Biochemist: Which surface of YabP, a sporulation protein from Bacillota, does this antibody Fv cover?

The target is: MVEQGKGKRQELHLFQRKLLEISGVQNVESFDSEEFLLQTELGHLTIRGQNLHIKNLNLEQGLVSIEGLVNSLSYLEPGSHSSNKGFLGKLFR

The starting Fv is: VH: EVQLVQSGAEVKKPGSSVKVSCKASGGSFRDAIVSWVRQAPGQGLEWMGGIIPNFGEKNYAQKFQGRVTITADESTSTAYMELSSLRSEDTAVYYCARFSYKGISVMIWGQGTLVTVSS VL: NFMLTQPHSVSESPGKTVTISCTRSSGDIGSRRVYWYQQRPGSAPTTVIYRDTERPSGVPDRFSGSIDSSSNSASLTISGLKTEDEADYYCQSQGGNLFHMVFGGGTKLTVL

Structure prediction before any mutation:
């Protein structure tokens, strides 16, 4: 178990699949209306859904709020799930 | 459809500063990432930095860090890029571009602003 | 950090098909969305492909985009070439944050 520093605890709060509030975010590496890739202290986090957009953002405090219909949240091992074959690969992941 | 209208061409001396404006027409920057991209004569597109006006978040390309300042005024739907300590190699067309982080978004480009730096 | 490499120029006859490549130097091409811009002389860029393969409204269906993981590249294909397609073409990917745009070096398309 890795101890996390005070005030850097990562939490994910998903409200009715339509509002996702995330702490402990270091960077938004990529995004669009269907996919967000977040860099966090606990690994990269992929969020997939429909009509996703940034509702709130404060990267100094590590806070991101995403609004839209959330379909999945997946932590990725570094480099193992970030790449796939083009259009088809992105569609089936 | 949002259109981006930029300020007019400028001729500047080395060592001076330039501030280029980019006004959204038919919309606002409320749900936008506004990017600044330049193109020297005969060269490709070079990203300079960007801002999310709604959240005040911004980032600059390392090459321009310390010389570029990007700001926005929500009340006038206008973004600004200021480049200081101008050199002759800063002669370029400066573009603003807008990408909406809400819904389906296609990058919309301003018409460009020619900045000529000459002694 | 990565670069996108495009051929400097391509040429082809009217009515034929041309493909412009965009090769990513490190990391997988499919990990980030690819965009394509057309820039006619003296004009601002305009989007012809977004999100790898999608066409904005008003872009003819003879423009198509694709991703090839085996060569780590994206491609813009223009079929039924017209003289009006003569322009510079740039690929672009998202960099490592919300703001960073990584552009290819650009390709001059000549229609002979």

Structural biologist: Mostly strands and adjoining loops, where hydrophobic side chains lie beside acidic ones. The structures are modeled, so every effect on binding is a prediction rather than a measurement. Numbering is sequential along each chain, and residues without VH or VL belong to the target. Val28, Phe31, Ile54 and Leu57 are the hydrophobic group; Glu29, Asp32 and Glu34 supply negative charge.

Biochemist: With the starting Fv as our reference, what does VH F55Y do?

Structural biologist: It is predicted to impair binding severely. VH Phe55, in CDR-H2, lies against the strand from Ile54 to Leu57, whereas the mutant cannot be placed reliably. The added hydroxyl may be hard to accommodate there.

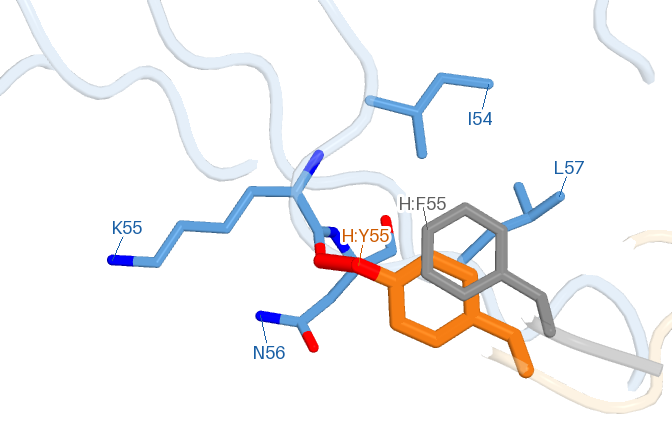
VH F55Y beside target Ile54 to Leu57, with the old side chain gray, the new one orange and target residues blue. Only one of the repeated predictions is pictured each time, with dashes for its possible hydrogen bonds; only those that persist from model to model count as bonds in the text.

Biochemist: And VH F55Y together with VH E57Q and G103P?

Structural biologist: This comes out far behind in the prediction. In the reference, VH Glu57 hydrogen-bonds to the Leu59 backbone and VH Gly103 grazes Ser33. No dependable arrangement emerges for the mutant, and the tyrosine alone could explain that.

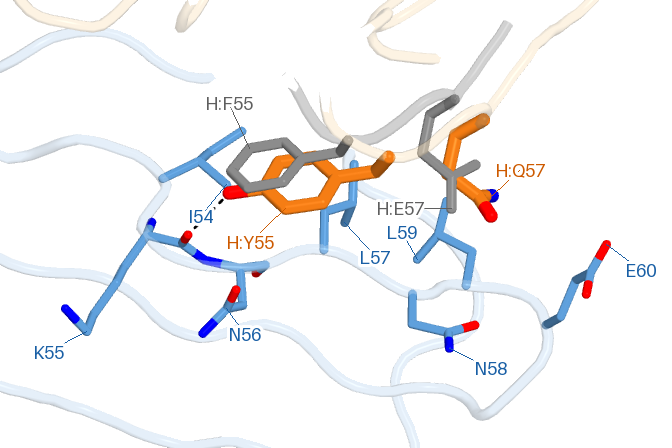
VH F55Y and E57Q with target Ile54 to Glu60.

Biochemist: What about VL L98M?

Structural biologist: Predicted binding is essentially unchanged. At this CDR-L3 position, both residues make a backbone hydrogen bond with Val28 and nestle against Val28, Phe31 and Leu57. The reference keeps leucine.

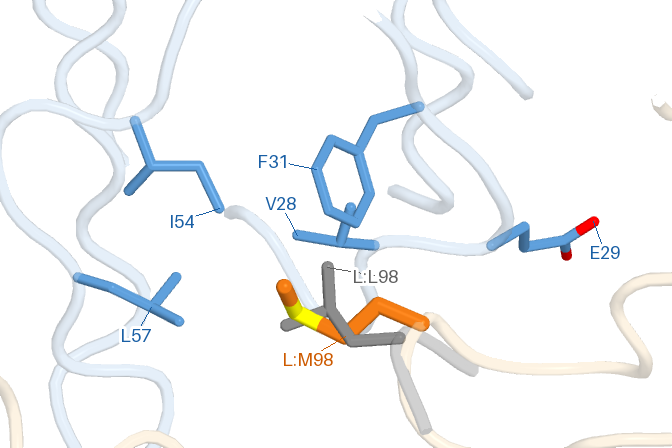
VL L98M near target Val28, Phe31 and Leu57.

Biochemist: And an aromatic replacement, VL L98F?

Structural biologist: It comes out about level in the prediction. Phenylalanine keeps the same hydrophobic partners, and an extra backbone bond with Glu29 brings no evident benefit.

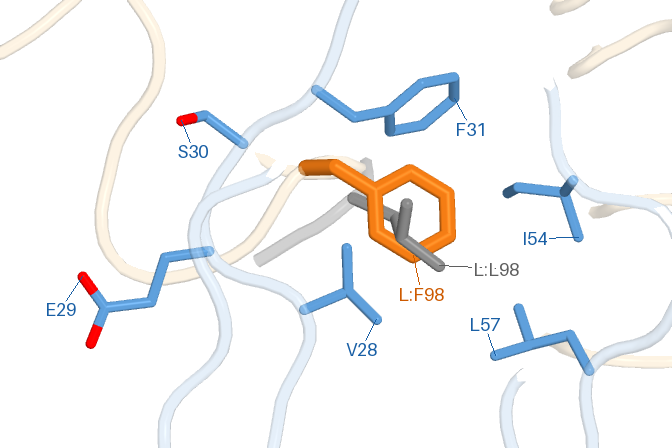
VL L98F near target Val28, Glu29, Phe31 and Leu57.

Biochemist: How does VH Y101S fare with VL S31D and E54S?

Structural biologist: Predicted binding is weaker. VH Tyr101, in CDR-H3, rests on Phe31 and Ile54, while VL Ser31 only brushes the target and VL Glu54 has no lasting contact. Losing the ring is a plausible cause, but the mutant's placement is uncertain.

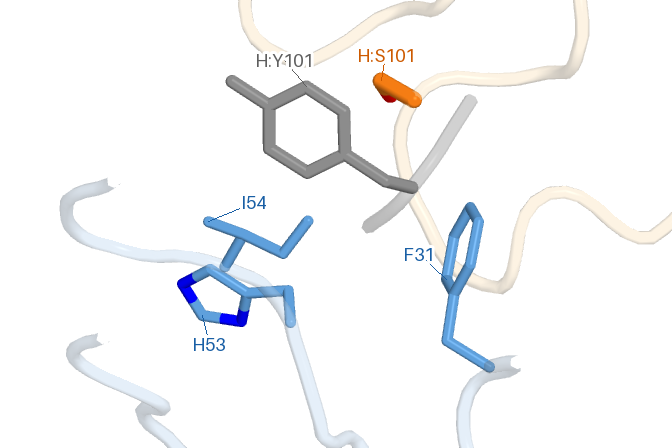
VH Y101S laid onto the reference pose, with target Phe31, His53 and Ile54.

Biochemist: What of VH F55M with VL N97T and L98Y?

Structural biologist: That is computed to be unfavorable. It alters the hydrophobic contacts made by VH Phe55 and VL Leu98, along with the lightly engaged VL Asn97. Without a trustworthy model of the mutant, I cannot apportion the effect.

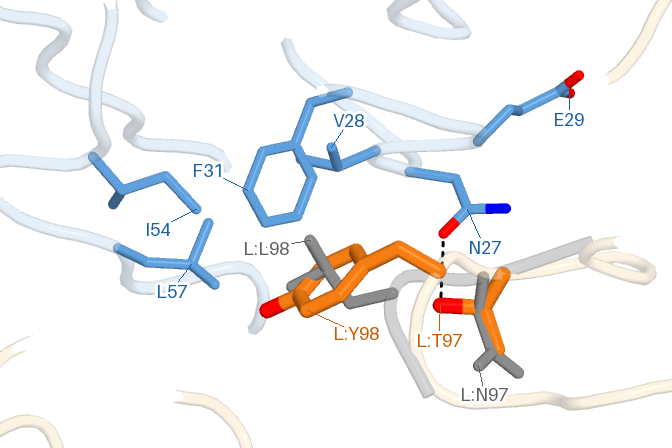
VL N97T and L98Y near target Asn27, Val28, Glu29 and Phe31.

Biochemist: And VL G95R by itself?

Structural biologist: A large predicted loss. VL Gly95 just reaches Glu29, yet arginine yields no convincing complex despite that nearby acid. CDR-L3 may need glycine's small size or backbone freedom here.

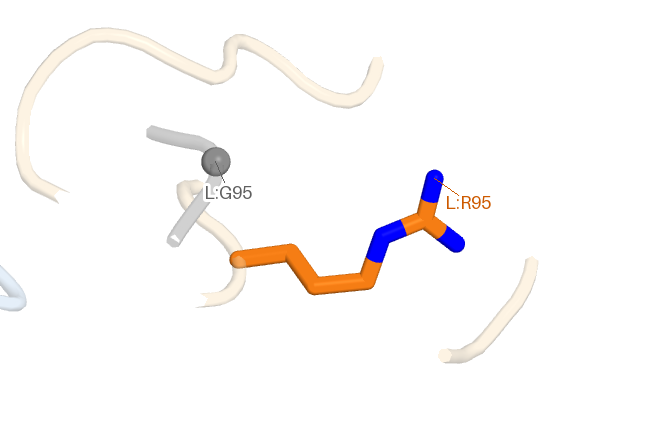
A close-up of VL G95R.

Biochemist: What happens with VH F99R and Y101N?

Structural biologist: The pair is predicted to improve binding and becomes the reference. Both original CDR-H3 rings lean on Phe31. VH Arg99 keeps that contact and adds a hydrogen bond to the Phe31 backbone; VH Asn101 touches His53 and Ile54 and bonds to the Ile54 backbone. Satisfying exposed strand backbone probably helps, though neither replacement is tested alone. Meanwhile, VL Leu98 loses contact with Leu57.

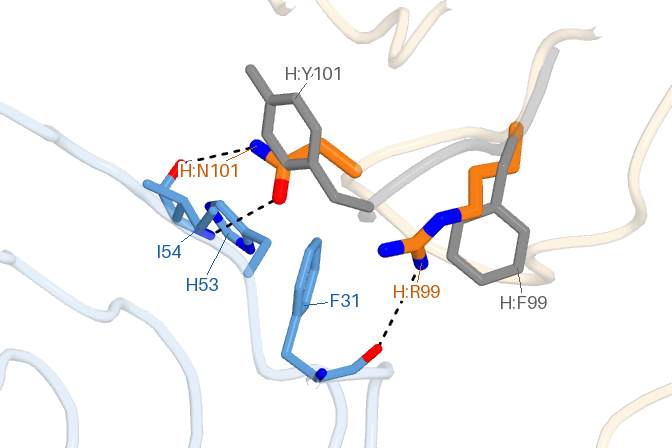
VH F99R and Y101N with target Phe31, His53 and Ile54.

Biochemist: From there, what about VH F55Y and N101Y with VL D28S?

Structural biologist: Predicted binding is much weaker. The mutant, which finds no settled position, gives up the asparagine that bonds to Ile54 and the aspartate that bonds to the Asn84 backbone. It also repeats VH F55Y, a likely contributor given its effect alone.

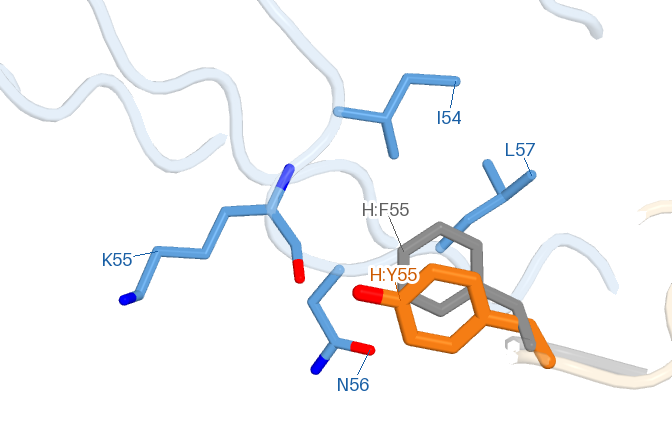
VH F55Y laid onto the reference pose, with target Ile54 to Leu57.

Biochemist: How does VL L98M do in this background?

Structural biologist: It comes out ahead in the prediction and joins the reference. Leucine here touches Val28 and Phe31; methionine also reaches Ile54 and Leu57, and its backbone bonding extends to Glu29. Its longer, flexible chain may restore packing lost when CDR-H3 changes, which would explain why it makes no difference in the starting Fv.

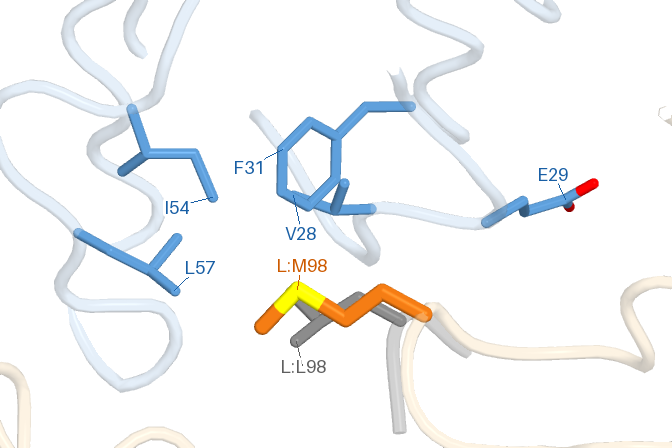
VL L98M among target Val28, Phe31, Ile54 and Leu57.

Biochemist: And VH N101S with VL D28Q and Q94Y?

Structural biologist: A predicted loss. VH Ser101 retains Phe31 but loses His53 and Ile54, including the backbone bond, perhaps because serine is too short. VL Tyr94 gives up glutamine's contact with Ser30, and VL Gln28 stays peripheral. Packing by VH Arg99 and VL Met98 also diminishes, so the cause may be shared.

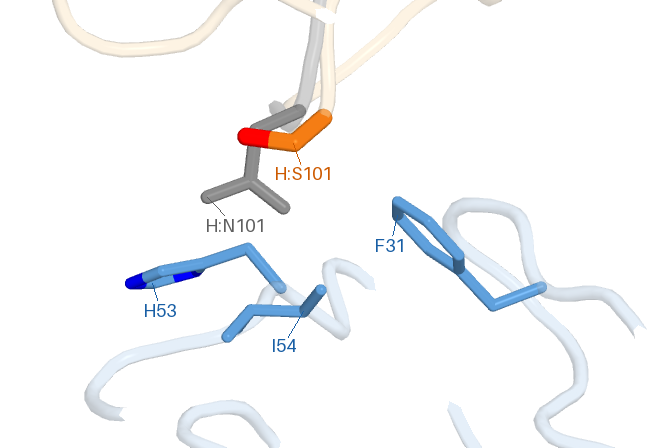
VH N101S with target Phe31, His53 and Ile54.

Biochemist: What do VH N101D, VL G30E and VL R51E do together?

Structural biologist: They are computed to be strongly unfavorable. In the reference, VL Arg51 in CDR-L2 forms salt bridges with Asp32 and Glu34, which glutamate would probably repel. But the mutant has no reliable bound structure, and the acids replacing VH Asn101 and the marginal VL Gly30 may contribute.

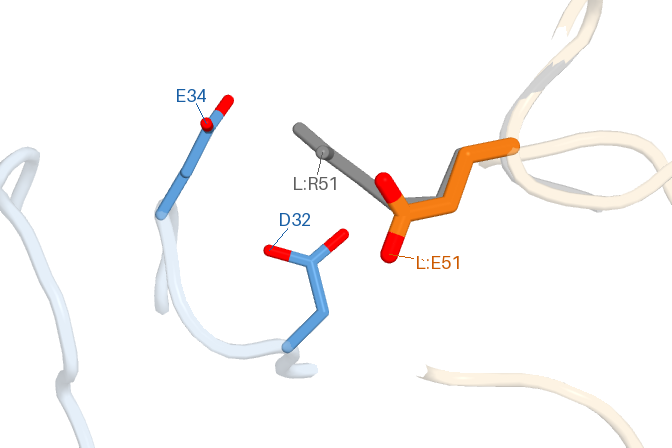
VL R51E laid onto the reference pose, with target Asp32 and Glu34.

Biochemist: How about VL D28H, R32Y and M98I?

Structural biologist: That mutant falls far behind in the prediction. In CDR-L1, VL Tyr32 trades a salt bridge with Glu29 for a hydrogen bond and contact with Ser30, while VL His28 remains at the fringe. Branched VL Ile98 no longer reaches Ile54 or Leu57. Lost charge and lost reach could both matter.

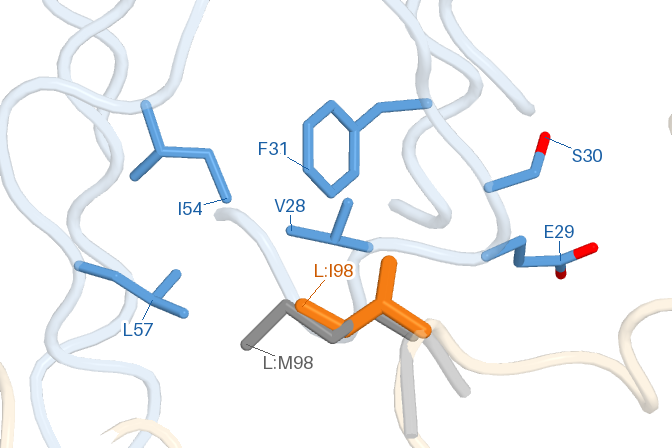
VL M98I near target Val28, Ser30, Phe31, Ile54 and Leu57.

Biochemist: And VH K102L with VL D28Q and M98I?

Structural biologist: They are predicted to impair binding greatly. VH Lys102 lies against His53 in the reference, but the mutant's contacts cannot be read with confidence. VL M98I is again a suspect, though it is not isolated.

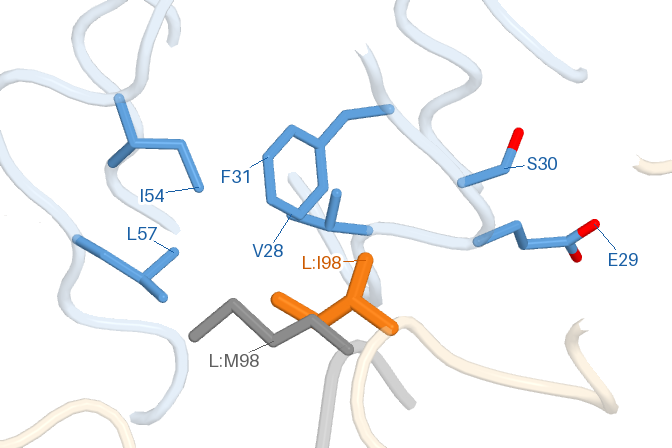
VL M98I with target Val28 to Phe31, Ile54 and Leu57.

Biochemist: What about VH F29I and M107Y with VL D28S?

Structural biologist: Predicted binding is stronger, making this the reference. Neither VH position contacts the target steadily before or after, and VL Ser28 drops a glancing contact with Ser82. The contacts do not explain this result.

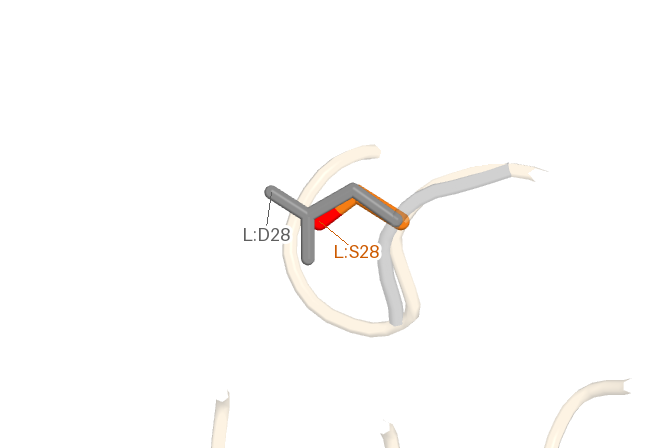
VL D28S, with the previous binder laid onto the new pose.

Biochemist: Which design ranks highest overall?

Structural biologist: That one, far ahead of the start in the prediction. It carries VH F29I, F99R, Y101N and M107Y, plus VL D28S and L98M, and its interface is modeled with confidence.

Its sequence is: VH: EVQLVQSGAEVKKPGSSVKVSCKASGGSIRDAIVSWVRQAPGQGLEWMGGIIPNFGEKNYAQKFQGRVTITADESTSTAYMELSSLRSEDTAVYYCARRSNKGISVYIWGQGTLVTVSS VL: NFMLTQPHSVSESPGKTVTISCTRSSGSIGSRRVYWYQQRPGSAPTTVIYRDTERPSGVPDRFSGSIDSSSNSASLTISGLKTEDEADYYCQSQGGNMFHMVFGGGTKLTVL

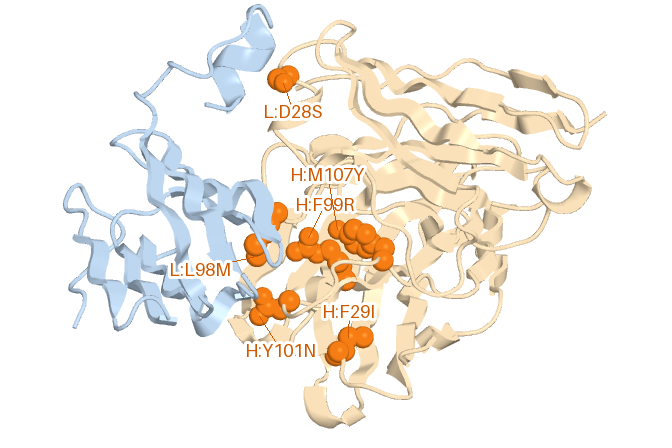
The final complex, with the target pale blue, the binder pale orange and side chains that differ from the start as orange spheres.

Biochemist: So what does this target want from a binder?

Structural biologist: The predictions favor hydrophobic cover combined with hydrogen bonds to its backbone. That means phenylalanine at VH 55 along Ile54 to Leu57, VH Ile33 on Phe31, and flexible methionine at VL 98 spanning Val28, Phe31, Ile54 and Leu57. VH Arg99 and Asn101, favored as a pair, bond to the backbone of Phe31 and Ile54, as VH Glu57 does at Leu59. Arginines at VL 32, 33 and 51 meet the acidic Glu29, Asp32, Glu34 and Glu35.

The clearest things to avoid are tyrosine at VH 55 and arginine in place of VL Gly95. Combined replacements also argue, less directly, against serine at VH 101, isoleucine at VL 98 and removing positive charge opposite the target's acids.